User: The target is a RING-type E3 ubiquitin transferase from Chloroflexota, possibly just one domain of it: MESSIPTSEATPKQPKQNYTPPLTKSITPTATPEVEALFLYSRGLNLFRAEKFIESVNAFSTLIKRMPNLAIAYKSRAAAYYHMEKFELAKKDIEQALLLDVDLGGAYLYLGLIHKKEGDIELAQKNLQMAVNLIHPIRETEELRIAESALGNLNK

The starting design is a 68-residue minibinder: DEEEEAEEELVDLIEELLLENGDGDPEVLARILRAIKEVLKSRKLNERVYRRLFSYFLKALFKIMMEN

Here is the predicted structure of the unmutated complex.
């Protein structure tokens, strides 16, 4: 293999529009709908973690347009709406997420958090308990911690 | 059945691969996803199984990116 290809390092300090990454990065990838969804979902999560919730909503909305039957995308957009205090938009997305996957624990988590914020303690407890029961303790640890903490704070 | 057991084995494999390679780099994750799809083709598993595994893959990605 010719390792002396004159293209420089892929991302020095100035990424190019048409930049040629290291040879191994760009040789053959053909984007499929699932790979594109993966990139959109990852972008939405990075924006969410950076607390750029408007941009996160936009990324998840693009994902939803391309894969409208992906329950976790609606749940993730609802989480961003929750942090923006757009509770009615969040509830709408939670409803859609649960229509697609009735056992999606993260959706019950955010519904419970919304009810807690709205002062509906009985509904908050019901939904937070459902989240605790459904959230996978190994694969979704942070959401489980949030659900358990919120549930415990209801009981003081 | 045999399809459900194969799915569970692939779920475990996905989790192991993500733990070993999971700094959350989407390009690495895309290669893992493509490899999983090739395994499904070689075992002649149907598209419904792939869609369930893809949903699981995104849940696992959520864990890695949000917990690290």
């Amino acid at each position: 293999m010719e390792s002396s290809i004159p293209t420089s390092e892929a991302t020095p300090k100035q990424p190019k529009q048409n930049y040629t990454p290291p040879l191994t990065k760009s040789i053959t990838p053909t984007a499929t709908p699932e790979v594109e969804a993966l990139f959109l979902y990852s972008r939405g999560l990075n924006l969410f973690r950076a607390e750029k919730f408007i941009e996160s909503v936009n990324a998840f909305s693009t994902l939803i347009k391309r894969m409208p039957n992906l329950a976790i995308a609606y749940k993730s957009r609802a989480a961003a709406y929750y942090h923006m205090e757009k509770f009615e938009l969040a509830k709408k997305d939670i409803e859609q997420a649960l229509l697609l996957d009735v056992d999606l624990g993260g959706a019950y988590l955010y519904l419970g958090l919304i009810h807690k914020k709205e002062g509906d303690i009985e509904l908050a407890q019901k939904n937070l308990q459902m989240a605790v029961n459904l959230i996978h303790p190994i694969r979704e640890t942070e959401e489980l911690r949030i659900a358990e903490s919120a549930l415990g704070n209801l009981n003081k | 059945d045999e399809e459900e057991e194969a799915e569970e084995e692939l779920v475990d494999l996905i989790e192991e691969l993500l733990l070993e390679n999971g700094d959350g780099d989407p390009e690495v994750l895309a290669r893992i996803l493509r490899a999983i799809k090739e395994v499904l083709k070689s075992r002649k598993l149907n598209e419904r199984v792939y869609r369930r595994l893809f949903s699981y893959f995104l849940k696992a990605l959520f864990k890695i990116m949000m917990e690290n």

Where does it sit?

Model: Mainly against the target's helices, where Val35, Leu38, Phe39, Tyr41, Leu45, Phe48 and Ile72 offer a nonpolar surface. Target Glu34, Arg49 and the stretch from Arg139 to Glu143 add polar groups. The binder's third helix supplies most of the contact, helped by the second. All structures and binding effects here are predictions, and no binder has been made or tested.

User: What happens with P26D in the second helix and F54L in the third?

Model: The variant is less likely to bind, by the model, so the start remains the running best. Binder Pro26 originally rests on target Phe39, and binder Phe54 on target Glu34, Ala37, Met67 and Leu70. The variant has no reliable placement, leaving its contacts unknown. A charge beside Phe39 could be unfavorable, but the replacements aren't tested separately.

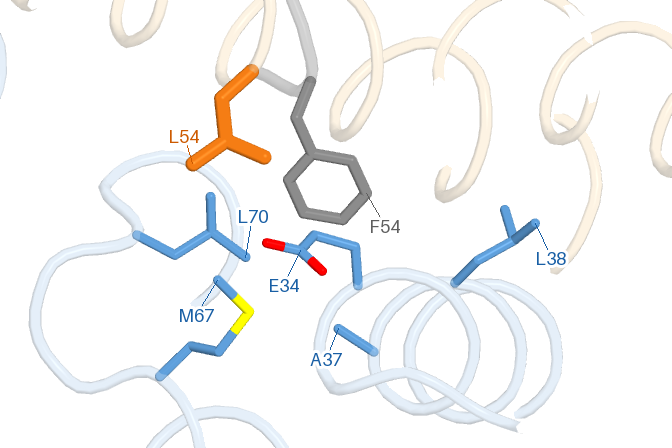
F54L laid onto the earlier pose near target Glu34, Met67 and Leu70, with the old side chain gray, the new one orange and target residues blue. In every panel, a dashed line is a polar contact in that particular model; the description keeps to bonds found in a majority of the models.

User: And K37R with K63N?

Model: That pair is expected to enhance affinity and becomes the running best. Binder Lys37 forms a salt bridge with target Glu34, while the arginine finds no steady partner here. Binder position 63 moves from target Ile138 and Arg139 to Glu140 and Glu143, with asparagine hydrogen-bonding to the backbone of Glu142 and Glu143. A short amide may suit that backbone, though either replacement could be responsible.

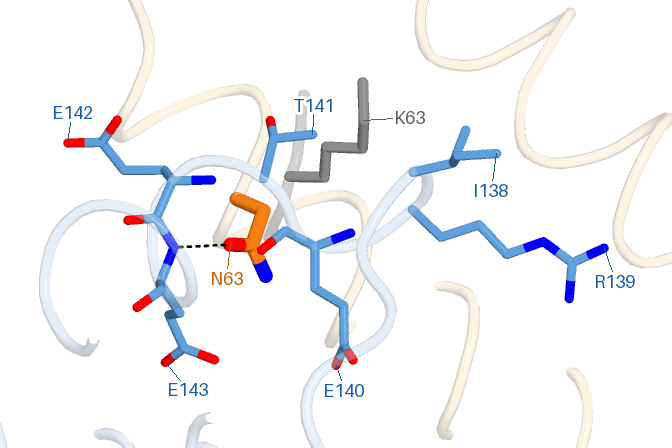
K63N beside target residues Ile138 through Glu143.

User: How about E27M with Y56V?

Model: The modelled interaction gets weaker, and neither is kept. Binder Met27 lies against target Phe39, which the glutamate only grazes. However, binder Val56 hardly reaches target Arg139, where the tyrosine packs. Losing a broad ring against arginine may cost more than the methionine adds.

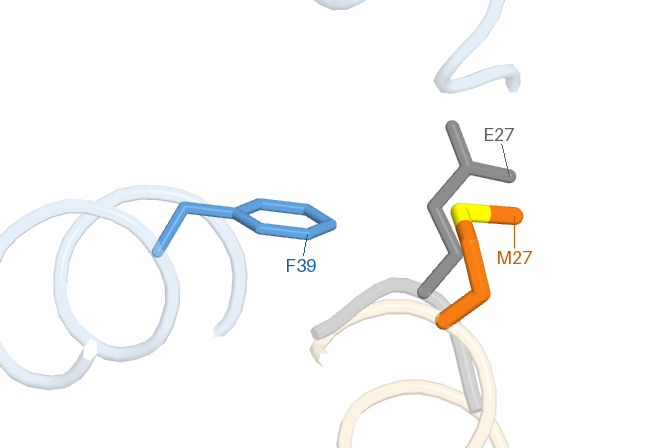
E27M near target Phe39.

User: What do L29H and L58Q do?

Model: They bring a large predicted loss and are dropped. Binder Leu29 only brushes target Leu38, but binder Leu58 sits among target Tyr41, Leu70 and Ile72. The model cannot place this variant with confidence. Polar groups on such a greasy surface plausibly give up water without finding replacement partners.

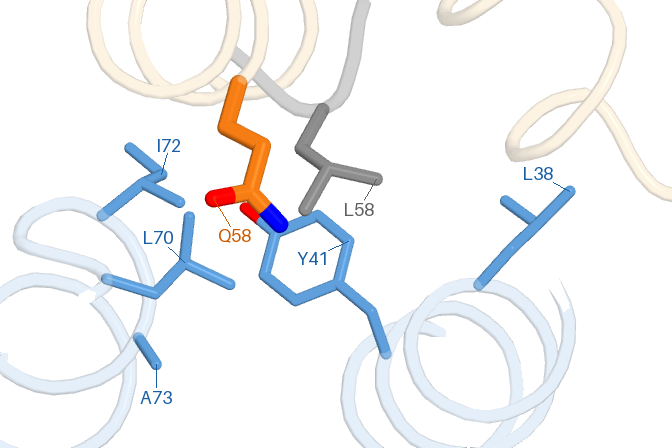
L58Q laid onto the earlier pose, with target Leu38, Tyr41, Leu70 and Ile72.

User: What about R34L with S55D?

Model: A large predicted gain makes this the running best. Binder Leu34 settles against target Pro29 and Val35, both of which the arginine merely skims, and a nonpolar side chain seems a natural match for them. Binder position 55 has only glancing contact with target Leu70, as serine or aspartate. Binder Arg51 also gains a hydrogen bond to the backbone of target Asn69. The credit belongs to the pair.

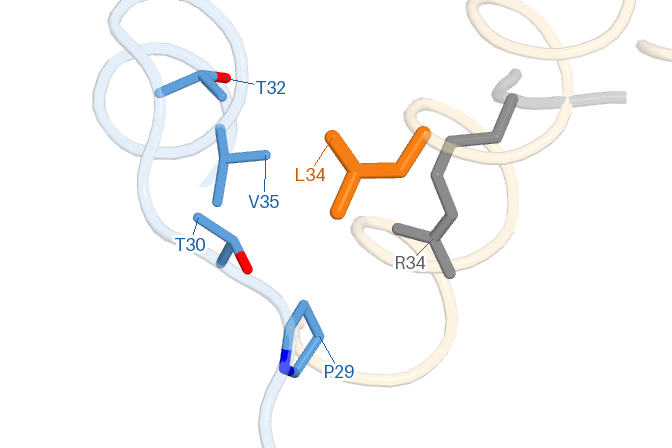
R34L with target Pro29, Thr30, Thr32 and Val35.

User: How does the combination of V28L and F62Y fare?

Model: It is expected to reduce affinity, so the running best stands. Binder position 28 has no lasting target contact either way. Binder Tyr62 keeps the phenylalanine's contacts with target Leu45 and Glu143 and adds Glu142, but binder Leu61 loses target Leu45. The hydroxyl may disturb nearby packing, or Leu28 may affect the binder's own fold.

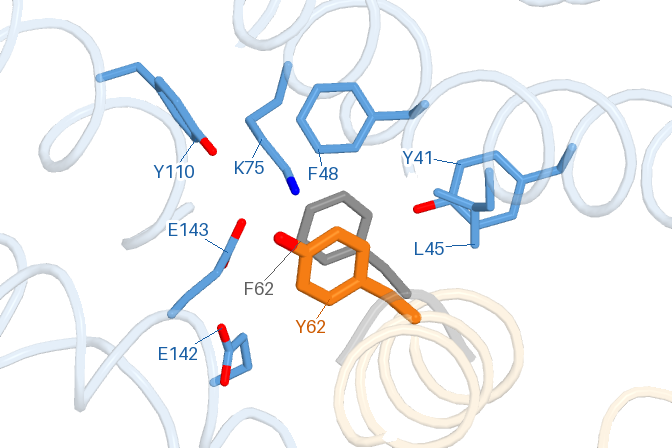
F62Y among target Tyr41, Leu45, Phe48, Glu142 and Glu143.

User: And Y50F with M66F, both in the third helix?

Model: The modelled interaction gets much weaker, and both are discarded. Binder position 50 still lies against target Glu34. Binder Phe66 keeps the methionine's contacts with target Phe48 and Arg49, but trades Leu45 for Glu142. A rigid ring may fit there less well than a flexible chain, although this variant doesn't isolate that effect.

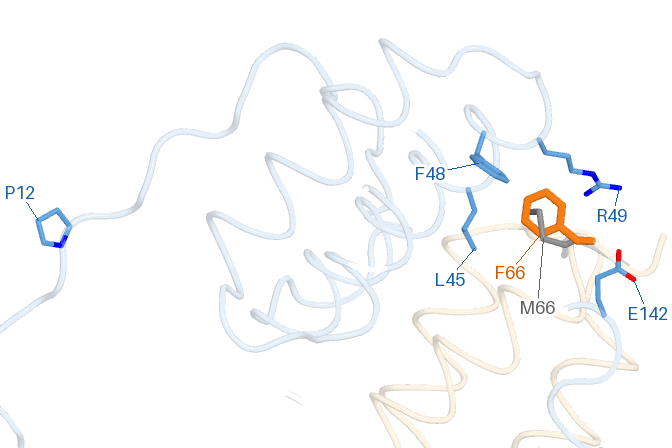
M66F with target Leu45, Phe48, Arg49 and Glu142.

User: What is the effect of Y56R with E67K?

Model: By the model, this variant is far less likely to bind, and it is set aside. Where binder Tyr56 packs against target Arg139, the arginine brings positive charges together, suggesting repulsion. Binder Lys67 makes only faint contact with target Thr141 and Glu142, so the charge reversal yields no salt bridge.

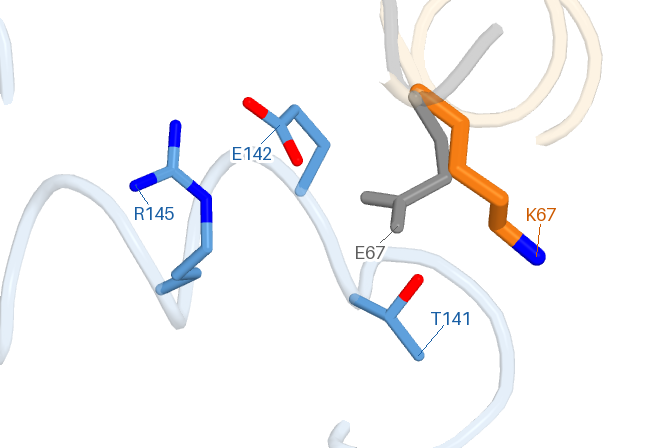
E67K near target Thr141, Glu142 and Arg145.

User: What about R51T and M65W?

Model: The result is a large predicted loss, leaving the running best unchanged. Binder Arg51 hydrogen-bonds to target Asn69, and the shorter threonine loses those bonds. Binder Trp65 adds target Ser42 to the methionine's Leu45, Asn46 and Arg49 contacts, but the backbone hydrogen bond to Arg49 disappears, and binder Met66 loses target Leu45. Extra bulk apparently fails to make up for these losses.

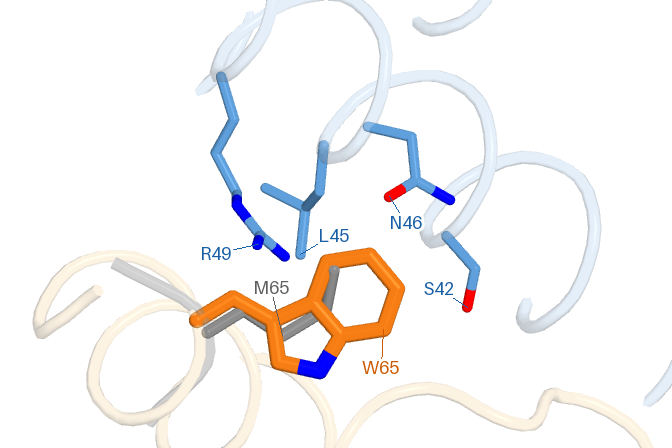
M65W against target Ser42, Leu45, Asn46 and Arg49.

User: What does L33W do alone?

Model: It is expected to reduce affinity and isn't retained. Binder Trp33 touches target Glu34 and Leu38 just as the leucine does, but the whole binder shifts. Some new contacts form, while hydrogen bonds involving target Asn69, Tyr41 and Glu143 are lost. The ring probably needs more room than the earlier pose allows.

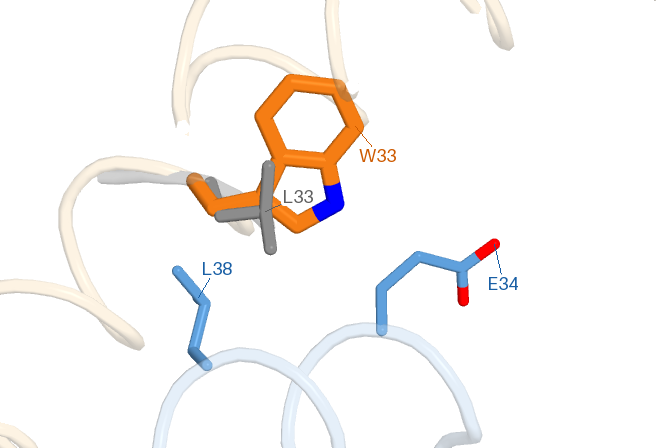
L33W near target Glu34 and Leu38, with the old binder laid onto the new pose.

User: And L34V with L58F?

Model: The modelled interaction weakens sharply, so both leucines stay. Binder Val34 loses target Pro29 and scarcely reaches Val35. Binder Phe58 remains on target Tyr41 but exchanges Leu70 and Ile72 for Ala37 and Leu38. All these side chains are nonpolar, which suggests that length and shape matter too.

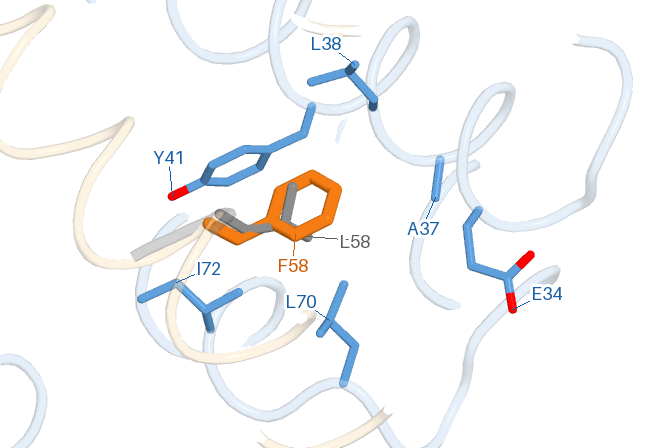
L58F among target Ala37, Leu38, Tyr41, Leu70 and Ile72.

User: How do D12R in the first helix and E67W in the third turn out?

Model: They are expected to reduce affinity greatly and are not carried forward. Binder Asp12 forms a salt bridge with target Arg139, which an arginine cannot do. Binder Trp67 leans on target Glu142, which the glutamate hardly touches, while binder Met65 loses its packing against target Arg49. Both the charge reversal and the large ring at a polar edge are possible causes.

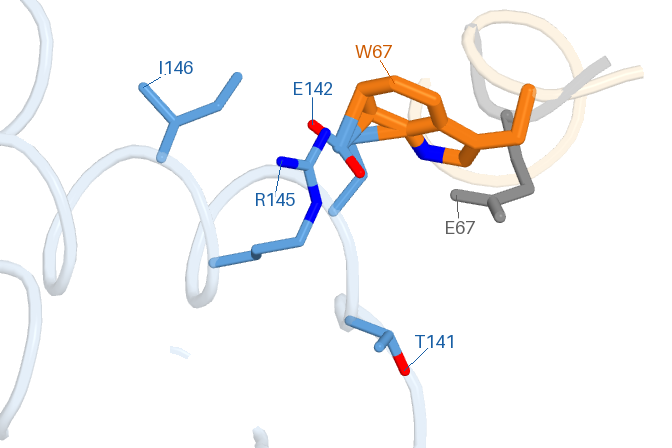
E67W with target Thr141, Glu142, Arg145 and Ile146.

User: What about L29F with Y56E?

Model: The model makes binding much less likely, and the running best holds. Binder position 29 contacts target Leu38 with either side chain. Binder Glu56 replaces the tyrosine's packing on target Arg139 with a salt bridge, but binder Lys59 loses its bridge to target Glu140, and binder Leu34 loses target Pro29. A new charge pair thus guarantees no net benefit.

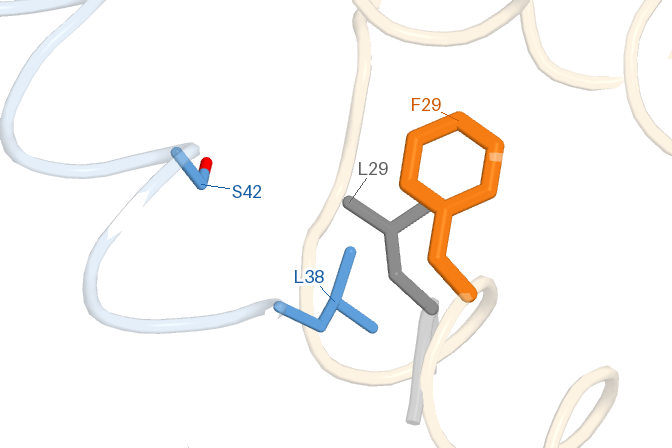
L29F near target Leu38 and Ser42.

User: And V28M, L29Q, R31D and N63A together?

Model: They give a large predicted loss, and none is kept. The variant has no dependable pose. In the running best, binder Val28 and Arg31 have little or no target contact, whereas binder Leu29 covers target Leu38 and binder Asn63 hydrogen-bonds to the backbone of target Glu143. The latter replacements are the more obvious suspects, but that is only an inference.

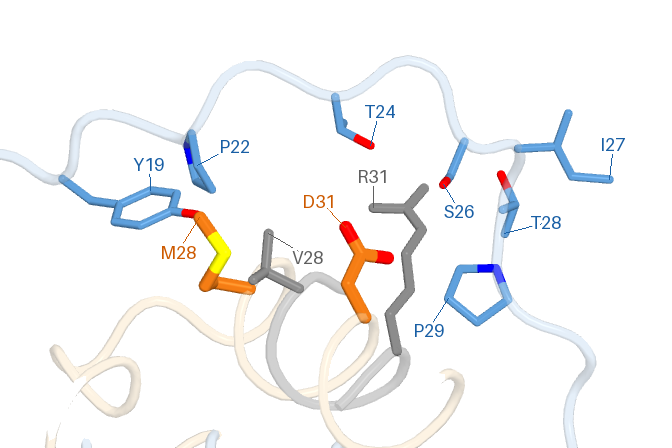
R31D and V28M laid onto the earlier pose, near target Thr24, Ile27 and Pro29.

User: What happens with D12M and F57I?

Model: Predicted affinity is about the same, so the running best is unchanged. Binder Met12 gives up the salt bridge to target Arg139, and binder Ile57 withdraws from target Leu38. Meanwhile, binder Leu58 picks up Leu38, perhaps compensating. Neither the bridge nor the ring appears indispensable.

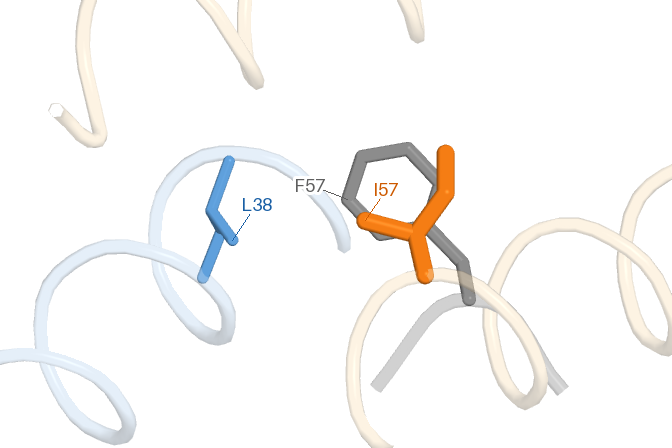
F57I beside target Leu38.

User: And E67D alone?

Model: There is essentially no predicted change, and the glutamate stays. Binder Glu67 only grazes target Glu142, and the aspartate sits near that same negative charge. Shortening a side chain with so little contact seems to matter little.

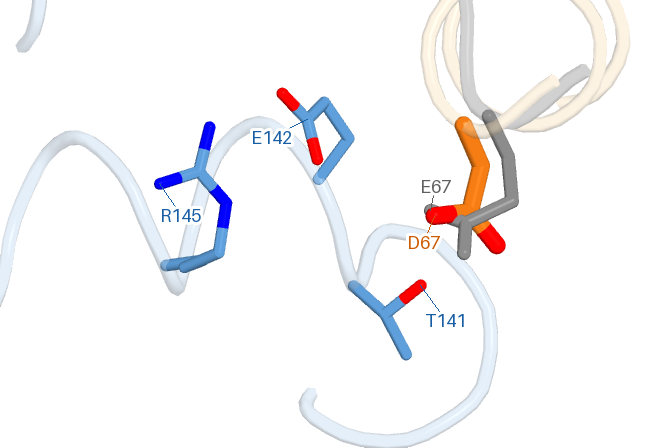
E67D near target Thr141, Glu142 and Arg145.

User: What does F62W do?

Model: The modelled interaction gets stronger, and this variant becomes the running best. Binder Phe62 contacts target Leu45 and Glu143. Tryptophan keeps those, extends to target Tyr41, Phe48, Ser76 and Ala79, and hydrogen-bonds to Glu143. Its double ring seems to fill a pocket that neither phenylalanine nor tyrosine fills, while its ring NH suits the acidic rim. As the sole replacement, it can take the credit.

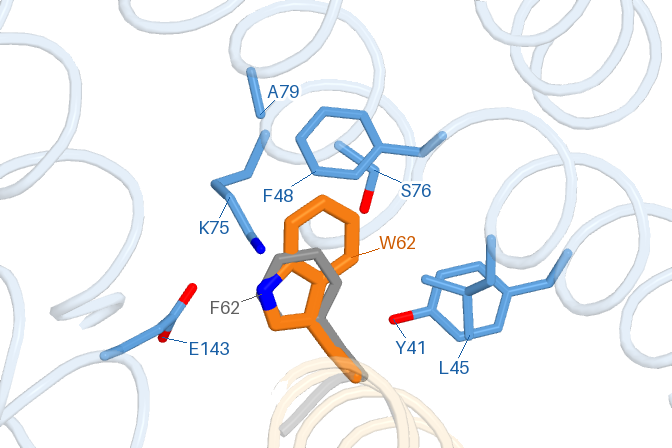
F62W among target Tyr41, Leu45, Phe48, Ser76, Ala79 and Glu143.

User: How about V11K, Y50M, F54L and N68Q together?

Model: This set is expected to enhance affinity, and all four enter the running best. Binder Lys11 loses the valine's contact with target Arg139, and binder position 68 still only brushes target Arg49. Binder Met50 stays on target Glu34, and binder Leu54 on target Glu34, Met67 and Leu70. Binder Asp55 now packs against target Leu70 and Ala71 and hydrogen-bonds to the Ala71 backbone.

Smaller side chains may let the helix settle closer, though no single replacement can be credited. F54L also appears in the losing variant with P26D, so either the aspartate is the problem there or the surrounding sequence matters.

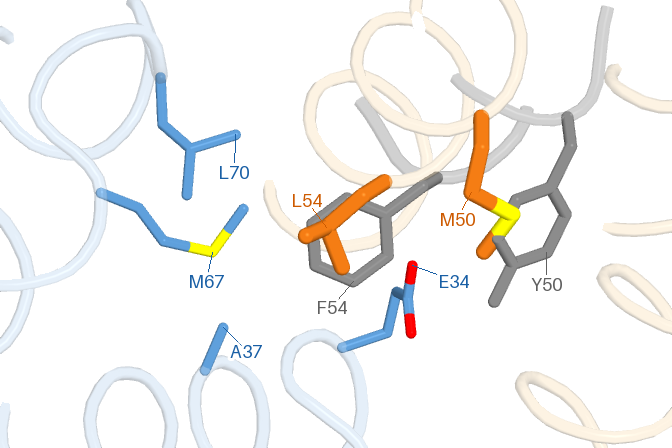
F54L and Y50M with target Glu34, Ala37, Met67 and Leu70.

User: And E67N?

Model: The modelled interaction stays about level, so it isn't adopted. Binder Glu67 now hydrogen-bonds to target Thr141 and the backbone of Glu142. Asparagine preserves those bonds and removes a negative charge near Glu142, suggesting that any repulsion there is minor.

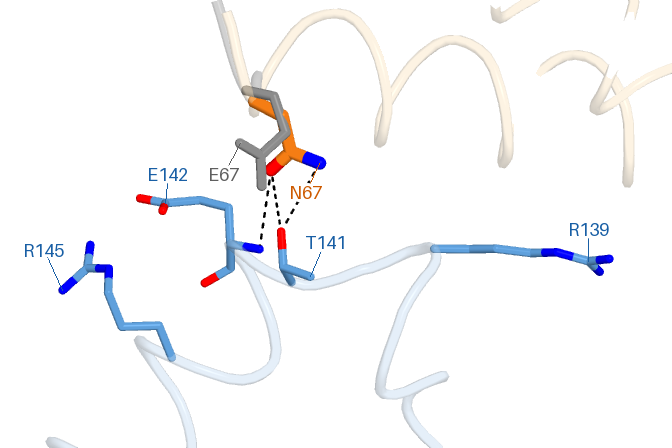
E67N with target Arg139, Thr141, Glu142 and Arg145.

User: Which design comes out best overall?

Model: The one carrying V11K, R34L, K37R, Y50M, F54L, S55D, F62W, K63N and N68Q. It has a confidently modelled interface and is expected to bind far more strongly than the start.

Its sequence is: DEEEEAEEELKDLIEELLLENGDGDPEVLARILLAIREVLKSRKLNERVMRRLLDYFLKALWNIMMEQ

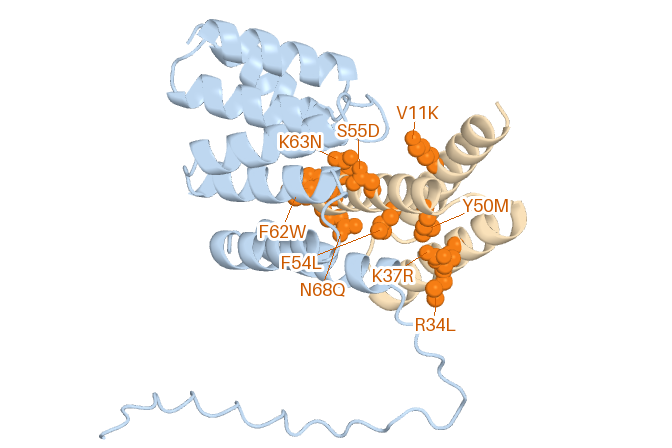
The final complex, with the target pale blue, the binder pale orange and side chains that differ from the start as orange spheres.

User: What does this target want from a binder?

Model: The predictions favor a well-fitted nonpolar face with polar partners at its edges. The clearest preference is tryptophan at binder position 62, in the pocket around target Tyr41, Leu45 and Phe48. Leucine, rather than tryptophan, suits binder position 33 beside target Leu38.

The remaining evidence comes mostly from combined replacements. It favors binder leucines at 29 and 58 around target Leu38, Tyr41 and Ile72, at 34 against target Val35, and at 54 against target Met67 and Leu70. Flexible methionines at binder 65 and 66 cover target Leu45 and Arg49. At the edges, the favored design has binder Arg51 by target Asn69, binder Asp55 bonding to the backbone of target Ala71 and Ile72, binder Tyr56 by target Arg139, and binder Asn63 by target Glu140. Binder position 67 tolerates glutamate, aspartate or asparagine.

The predictions argue against polar side chains at binder 29 and 58, arginine facing target Arg139, and large rings where leucine or methionine already fits.